Side-chain recognition in a minibinder modelled against an O-methyltransferase

The target was the O-methyltransferase MSMEG_5073 from Porphyromonas macacae, or possibly one domain of it: MINFDAEEAYILQHTDAPEPVLAALERLAHVRLSRPRMISGTLQGRVLKMLVRLLKPKRILELGTYTGYSALCLAEGLPEGGHVDTVECDDEMEDFICHFLRLSPYGRLVTLHLGDALELTHELMSRERYDMVYMDANKREYPAYYKAVMEYLPVGGILVADNTLWDGKLVQDPPPTDAQSVAIMAFNDLVQSDDRVENLILPLRDGLTVIYRVK

The starting binder was a 93-residue helical protein: GVIEELKEEFEEMSDILDRVQNGEIPPEPGFDYAVQQQKALLELLLNHEDDEEFVDFFLKDPDDDDEDVKELMEMARDLLKQVEEYEEQKKNQ

The two are predicted to dock like this:
Amino acid sequence: MINFDAEEAYILQHTDAPEPVLAALERLAHVRLSRPRMISGTLQGRVLKMLVRLLKPKRILELGTYTGYSALCLAEGLPEGGHVDTVECDDEMEDFICHFLRLSPYGRLVTLHLGDALELTHELMSRERYDMVYMDANKREYPAYYKAVMEYLPVGGILVADNTLWDGKLVQDPPPTDAQSVAIMAFNDLVQSDDRVENLILPLRDGLTVIYRVK
Amino acid sequence: GVIEELKEEFEEMSDILDRVQNGEIPPEPGFDYAVQQQKALLELLLNHEDDEEFVDFFLKDPDDDDEDVKELMEMARDLLKQVEEYEEQKKNQ
């Protein structure tokens, strides 16, 4: 059985629950895929939906589909006519993702694209306007994804990046030298120094950065 | 496997529901939230119990047979009924 400390229970009791089908799919994915924390978590999914409600994007690009759960959370928040394009490089996940999406009424708002996330970012964003981009793919590629997304992201659009605090590693002394940590630190530095954006890191789980394009 | 893990979860929830309903233990923080999450999963399973593609793809490991699935679904039905009785008891209290 799920156990909560008292504050976590209070927060969940005072946050709108996901639609029952999404809640079931989160649990099913956890059990089916041997359930390390492979999905965004209940609260982060609610944050993603809220961002979509506030921004009212016509199109969302997601880099890193994995199970499809976060794509469904984004889709749940979409205004009429909205759509999510999600990118996954692991073609062995296609079958799982397609089955998973079909179980949700929001799945019809999601299109899966298989391929390299950087290449598909250029292909998709050059053809369509994306008001929101969500990054949850290969951490080593975050600086490259940022540069590619910023070529196309319109003024007023947002980029959301997951895992930007990296389990406390980024503040170690001496600094970490592994490729993933170095790339995340480089990404955080790029964003902070970029005068085209305003940004903040929300201290949710392993860090959720929200980046707003001002120019 | 998935079936065995779900059976264990269902048995655990059933035992806790019984003990809370008969006054043996108080519900822990977040218990009602956990019950609702479990209910959502039970309903998903039961709504797709005759969907061979769903069952084969999401539930069955290679060693599982149709009887394993049938047992899981009967446990899911029993637990869903128990959850609904708990919810009704709460409304009348």

The site ran from the target's N-terminal Met1, along a helix bearing Ala24, Arg27, Leu28 and Val31, to a neighbouring helix bearing Phe96, His99, Phe100 and Leu103. Three binder helices lay across it. All structures and binding effects described here were computed, not measured, and remain predictions however reasonable they seem. Each design was compared with the template, the best sequence up to that point.

The mutation E53Q replaced a glutamate in the binder's third helix that lay against the target's His99 and hydrogen-bonded to it. Predicted binding was unchanged. Gln53 left the histidine and only grazed the target's Arg102, suggesting that the bond contributed little.

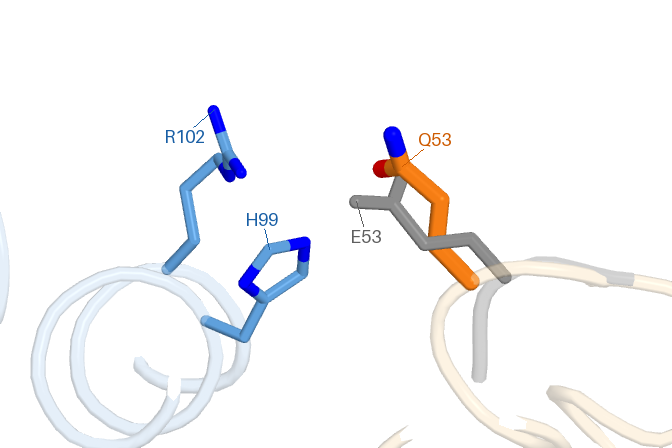
E53Q near target His99 and Arg102, with the old side chain gray, the new one orange and target residues blue. Throughout, dashed lines are the polar contacts of just the one model drawn; the text goes by what most predictions agree on, which may be fewer bonds.

E53D shortened the same glutamate while keeping its charge. This was predicted to be neutral. Asp53 retained the hydrogen bond to the target's His99 without packing against the ring, and Glu53 stayed in the template.

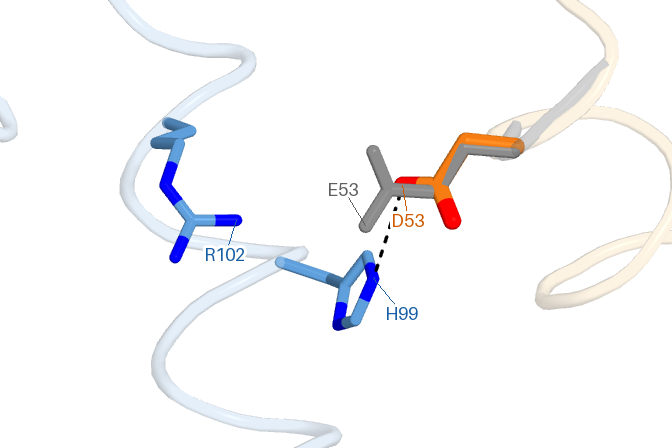
E53D with target His99 and Arg102.

E28Q removed the charge from a binder loop residue that brushed the target's Met1 and Asn3. Predicted binding did not change. Gln28 made no lasting contact, as might be expected at so peripheral a position.

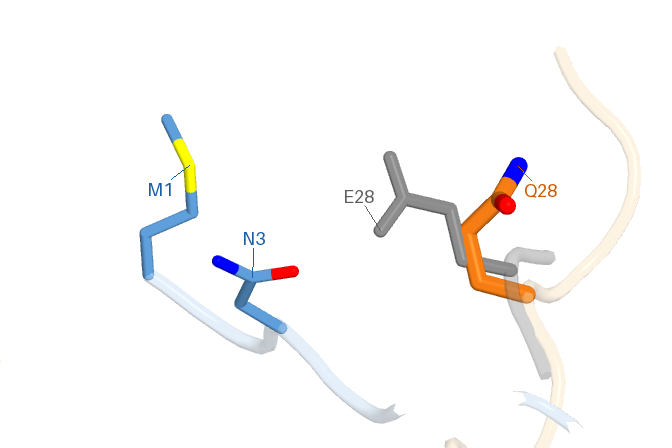
E28Q with target Met1 and Asn3.

In the binder's second helix, L44N replaced a leucine resting on the target's Ala24. The mutation was predicted to be deleterious. Asn44 still touched Ala24, but binder Glu12 lost its hold on target Met1, and binder Phe58 drew away from target Leu28. A short polar amide probably covered this nonpolar surface less well.

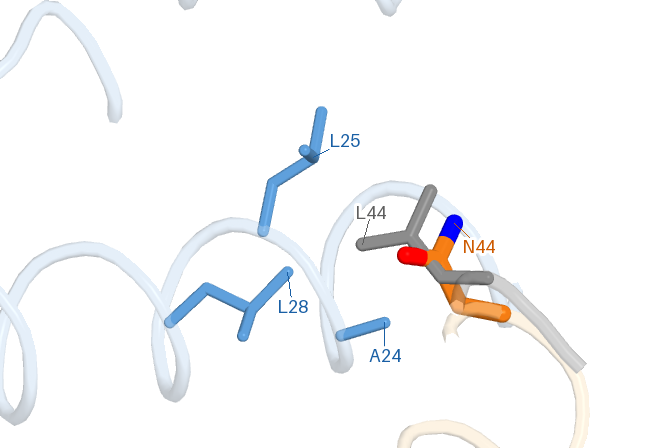
L44N with target Ala24, Leu25 and Leu28.

I16K/F31M/F54Q altered the binder's Ile16 and Phe31, both on target Met1, and its Phe54, which lay against target Leu28 and Leu103. Predicted binding was reduced. Neither Lys16 nor Met31 held the target's N-terminus, and Gln54 exchanged the leucines for a hydrogen bond to target His99. Lost hydrophobic contact was the likely cause, though no single mutation could be blamed.

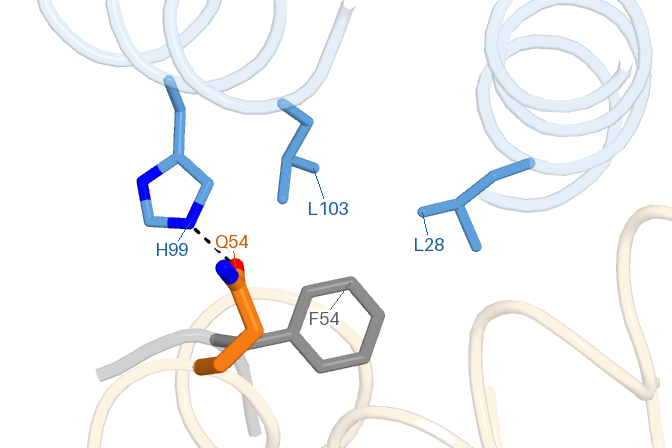
F54Q with target Leu28, His99 and Leu103.

F31R/L41F/L44E changed binder residues that touched the target's Met1, Arg27 and Ala24, respectively. The combination was predicted to be neutral. Arg31 lost contact, whereas Phe41 spread over target Ala24, Arg27 and Leu28, and Glu44 lay along target Pro20, Val21 and Ala24. Gains may have offset losses, and glutamate's extra methylene may have let it pack better than asparagine had. The starting sequence remained the template.

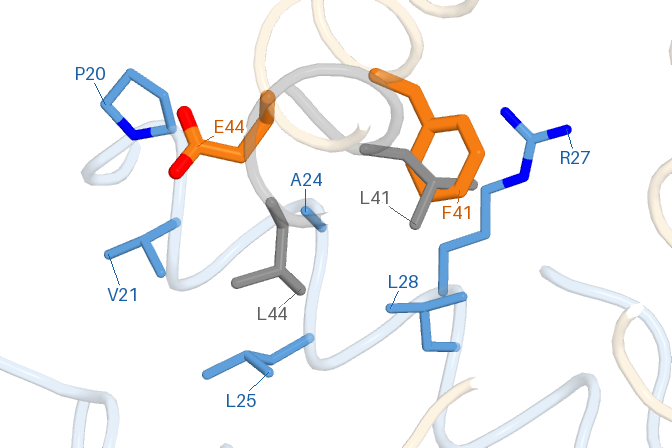
L44E and L41F with target Pro20, Val21, Ala24, Leu25, Arg27 and Leu28.

E5R reversed the charge of a residue in the binder's first helix that only skimmed the target's Arg27 and Val31. Predicted binding was improved. Arg5 lay against Val31 and hydrogen-bonded to its backbone, probably because arginine combines a long aliphatic stem with a tip that can donate to a carbonyl oxygen. This design became the template.

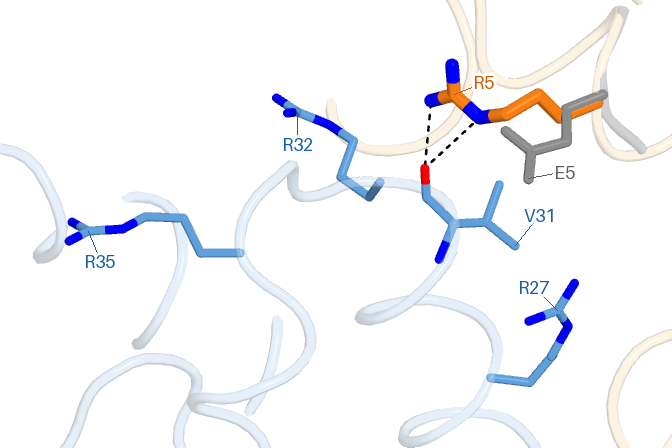
E5R with target Arg27, Val31, Arg32 and Arg35.

P29L/G30W/F58Y acted in two regions. The binder's loop residue Pro29 touched target Ala6, Gly30 lightly met target Phe4, Ala9 and Gln13, and Phe58 sat among target Leu28, Phe96, His99, Phe100 and Leu103. The set was predicted to be deleterious. Leu29 reached the target's Tyr10 and Gln13, Trp30 met its Ile2 and Phe4, and Tyr58 added hydrogen bonds to its His99 and Phe100 backbone. These gains did not explain the result. Losing proline and glycine may have strained the loop, or burying a hydroxyl may have been costly.

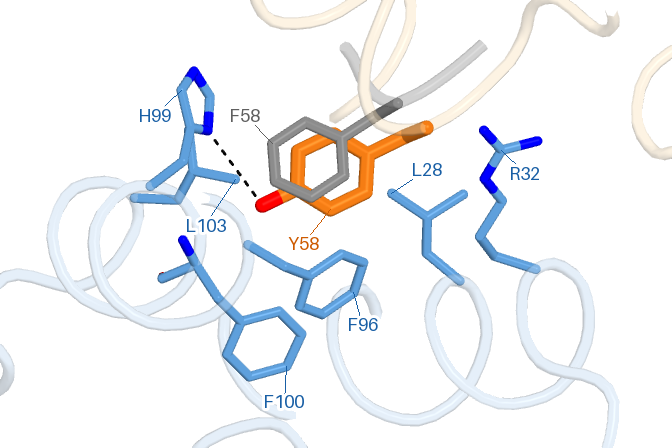
F58Y with target Leu28, Arg32, Phe96, His99, Phe100 and Leu103.

Y33F/Q38M/F58W changed the binder's Tyr33, which rested on target Leu12, its Gln38, which had no persistent partner, and the same pocket-bound Phe58. No change in binding was predicted. Phe33 added target Phe4 and Thr42, Met38 stayed free, and Trp58 kept the pocket contacts while extending to target Arg32. The pocket appeared to accommodate an indole, but the design was not carried forward.

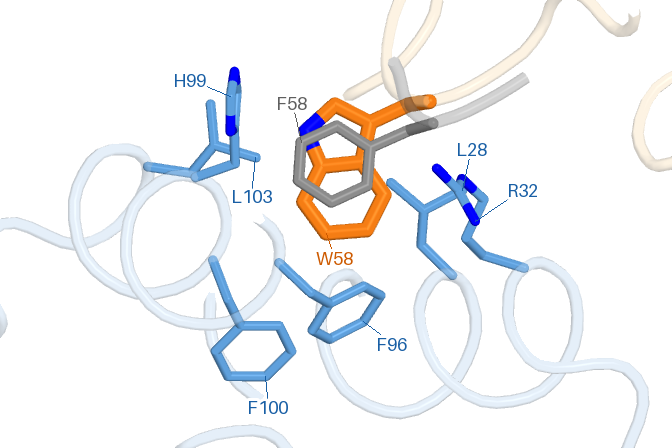
F58W with target Leu28, Arg32, Phe96, His99, Phe100 and Leu103.

Q37E put a charge on a residue of the binder's second helix that was in marginal contact with target Ala23 and Thr42. The predicted effect was neutral. Glu37 formed a salt bridge with the target's Arg37 but also approached its Glu26, so attraction and repulsion may have cancelled.

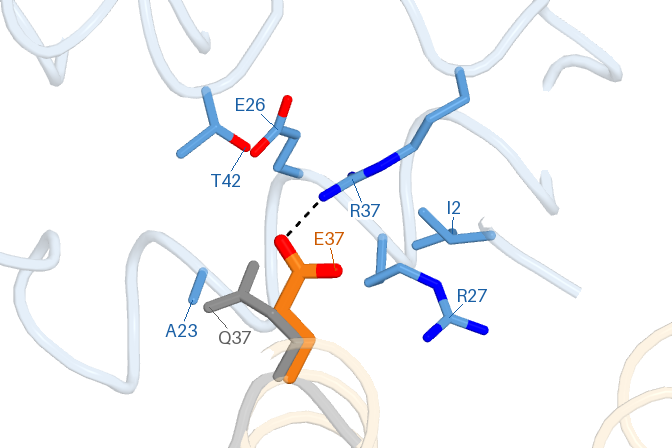
Q37E with target Ile2, Ala23, Glu26, Arg27, Arg37 and Thr42.

Next door, Q36Y replaced a binder glutamine that made no consistent contact with the target. The mutation was predicted to be beneficial. Tyr36 covered the target's Ala17, Pro20 and Ala23 and hydrogen-bonded to its Pro18 backbone, while binder Tyr33 gained target Pro18 and Thr42. A flat ring with a polar tip seemed well matched to these small nonpolar residues and the adjoining main chain. Tyr36 joined Arg5 in the template.

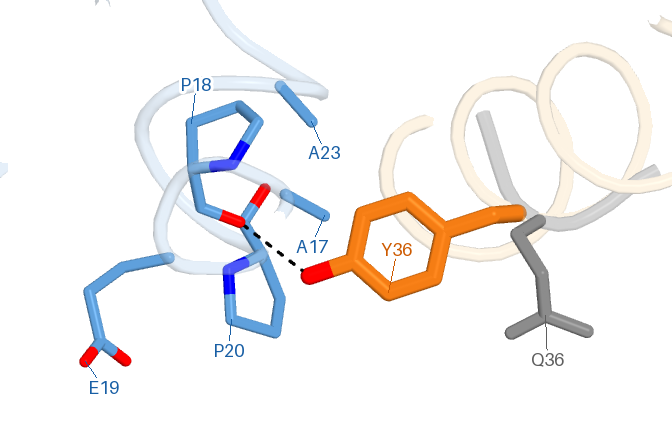
Q36Y with target Ala17, Pro18, Glu19, Pro20 and Ala23.

In this template, binder Gln37 lay against the target's Ala23 and Arg27 and hydrogen-bonded to its Glu26. Q37D substituted a shorter, acidic side chain, and predicted binding was reduced. Asp37 formed a salt bridge with Arg27 but gave up the other interactions, and binder Tyr33 lost target Pro18 and Thr42. Since glutamate had been tolerated earlier, the lost reach may have mattered more than the charge.

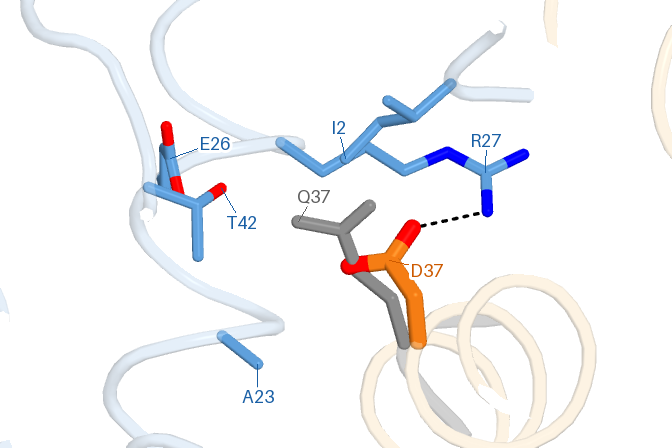
Q37D with target Ile2, Ala23, Glu26, Arg27 and Thr42.

V20I/Y36Q/H48Y changed the binder's Val20, which was clear of the target, its Tyr36, on the patch around target Pro20, and its His48, on target Leu103. Together they were predicted to be deleterious. Ile20 remained out of contact and Tyr48 kept Leu103, but Gln36 left the patch bare, and binder Tyr33 again lost target Pro18 and Thr42. Given the effect of Q36Y alone, its reversal was the most likely cause.

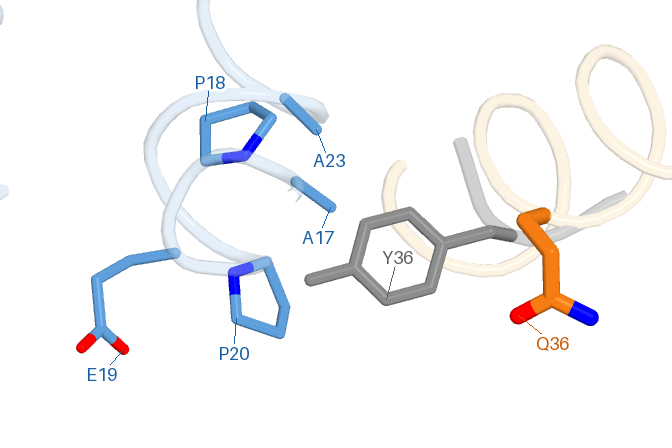
Y36Q with target Ala17, Pro18, Glu19, Pro20 and Ala23.

E9Q/A34E/F58W altered the binder's Glu9, salt-bridged to target Arg27, its Ala34, which touched target Ile2, and its Phe58 in the aromatic pocket. Predicted binding was improved. Gln9 kept a hydrogen bond to Arg27, Glu34 met the target's Met1 and formed salt bridges with its Arg27 and Arg37, and Trp58 again reached target Arg32. Binder Gln37 and Gln38 also gained hydrogen bonds to Arg27. The acid may have been better placed at position 34, between the arginines, than at 9, although no mutation was tested alone. All three entered the template.

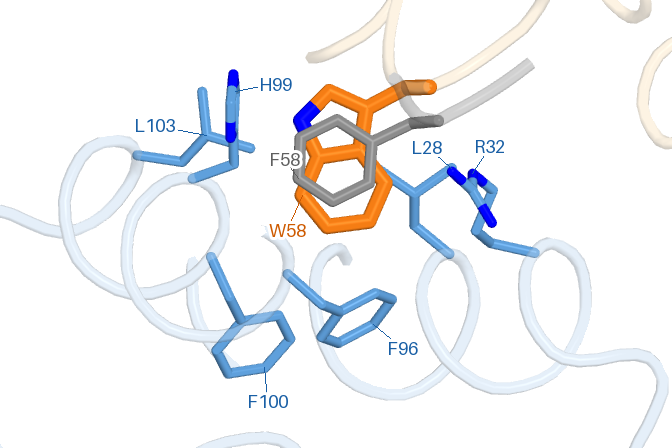
F58W with target Leu28, Arg32, Phe96, His99, Phe100 and Leu103.

Q9D/Q38Y/A40W replaced the binder's Gln9 and Gln38, both hydrogen-bonded to target Arg27, and its Ala40, which fitted against target Pro20 and Ala24. This design was predicted to be deleterious. Asp9 only brushed target Val31, Tyr38 touched Arg27 without a hydrogen bond, and Trp40 kept Pro20 but not Ala24. Binder Glu34 also lost its salt bridge to target Arg37. A weakened polar network, crowding by the tryptophan, or both could have been responsible.

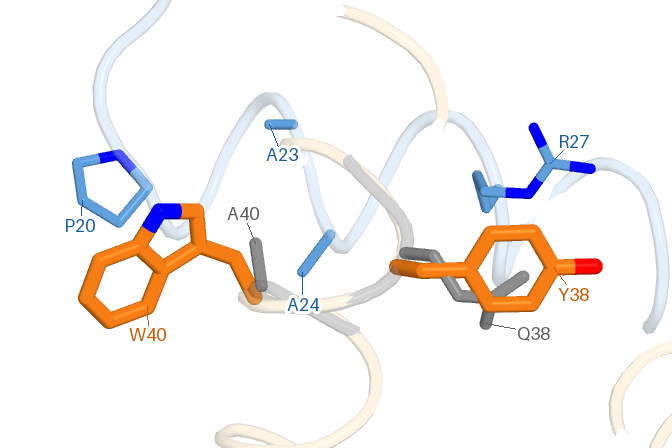
A40W and Q38Y with target Pro20, Ala23, Ala24 and Arg27.

The best design overall carried E5R/E9Q/A34E/Q36Y/F58W. Its interface was modelled with confidence, and its predicted binding was greatly improved over the start: GVIERLKEQFEEMSDILDRVQNGEIPPEPGFDYEVYQQKALLELLLNHEDDEEFVDFWLKDPDDDDEDVKELMEMARDLLKQVEEYEEQKKNQ

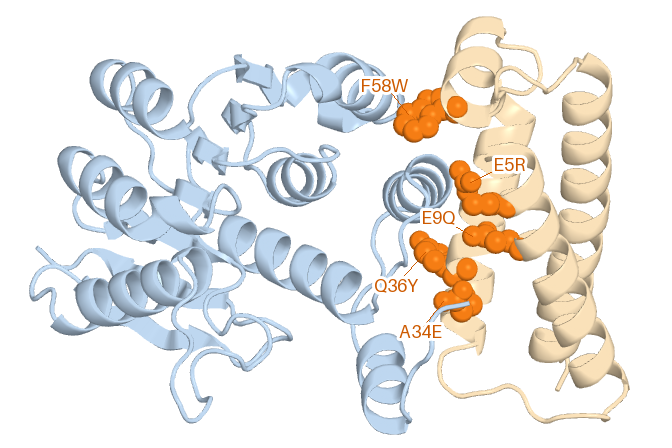
The final complex, with the target pale blue, the binder pale orange and side chains that differ from the start as orange spheres.

For this target, the predictions favored nonpolar coverage flanking a polar network. The clearest gains came from arginine at binder position 5, reaching the target's Val31 backbone, and tyrosine at 36, covering the patch around its Pro20. The best design placed a glutamate at 34 between target Arg27 and Arg37, with glutamines at 9, 37 and 38 bonding to Arg27. Phenylalanine at 54 and phenylalanine or tryptophan at 58 suited the surface around target Leu28 and Leu103, while binder Met13, Ile16 and Phe31 covered target Met1. Binder positions 28 and 53 tolerated conservative changes.

The predictions disfavored asparagine at binder position 44 and aspartate at 37. Less certainly, because these changes came in groups, they argued against polar residues at 16 and 54, replacing the loop's Pro29 and Gly30, tyrosine at 58, aspartate at 9, and bulky rings at 38 and 40. A new hydrogen bond or salt bridge did not by itself improve predicted binding, particularly when it came at the expense of existing packing.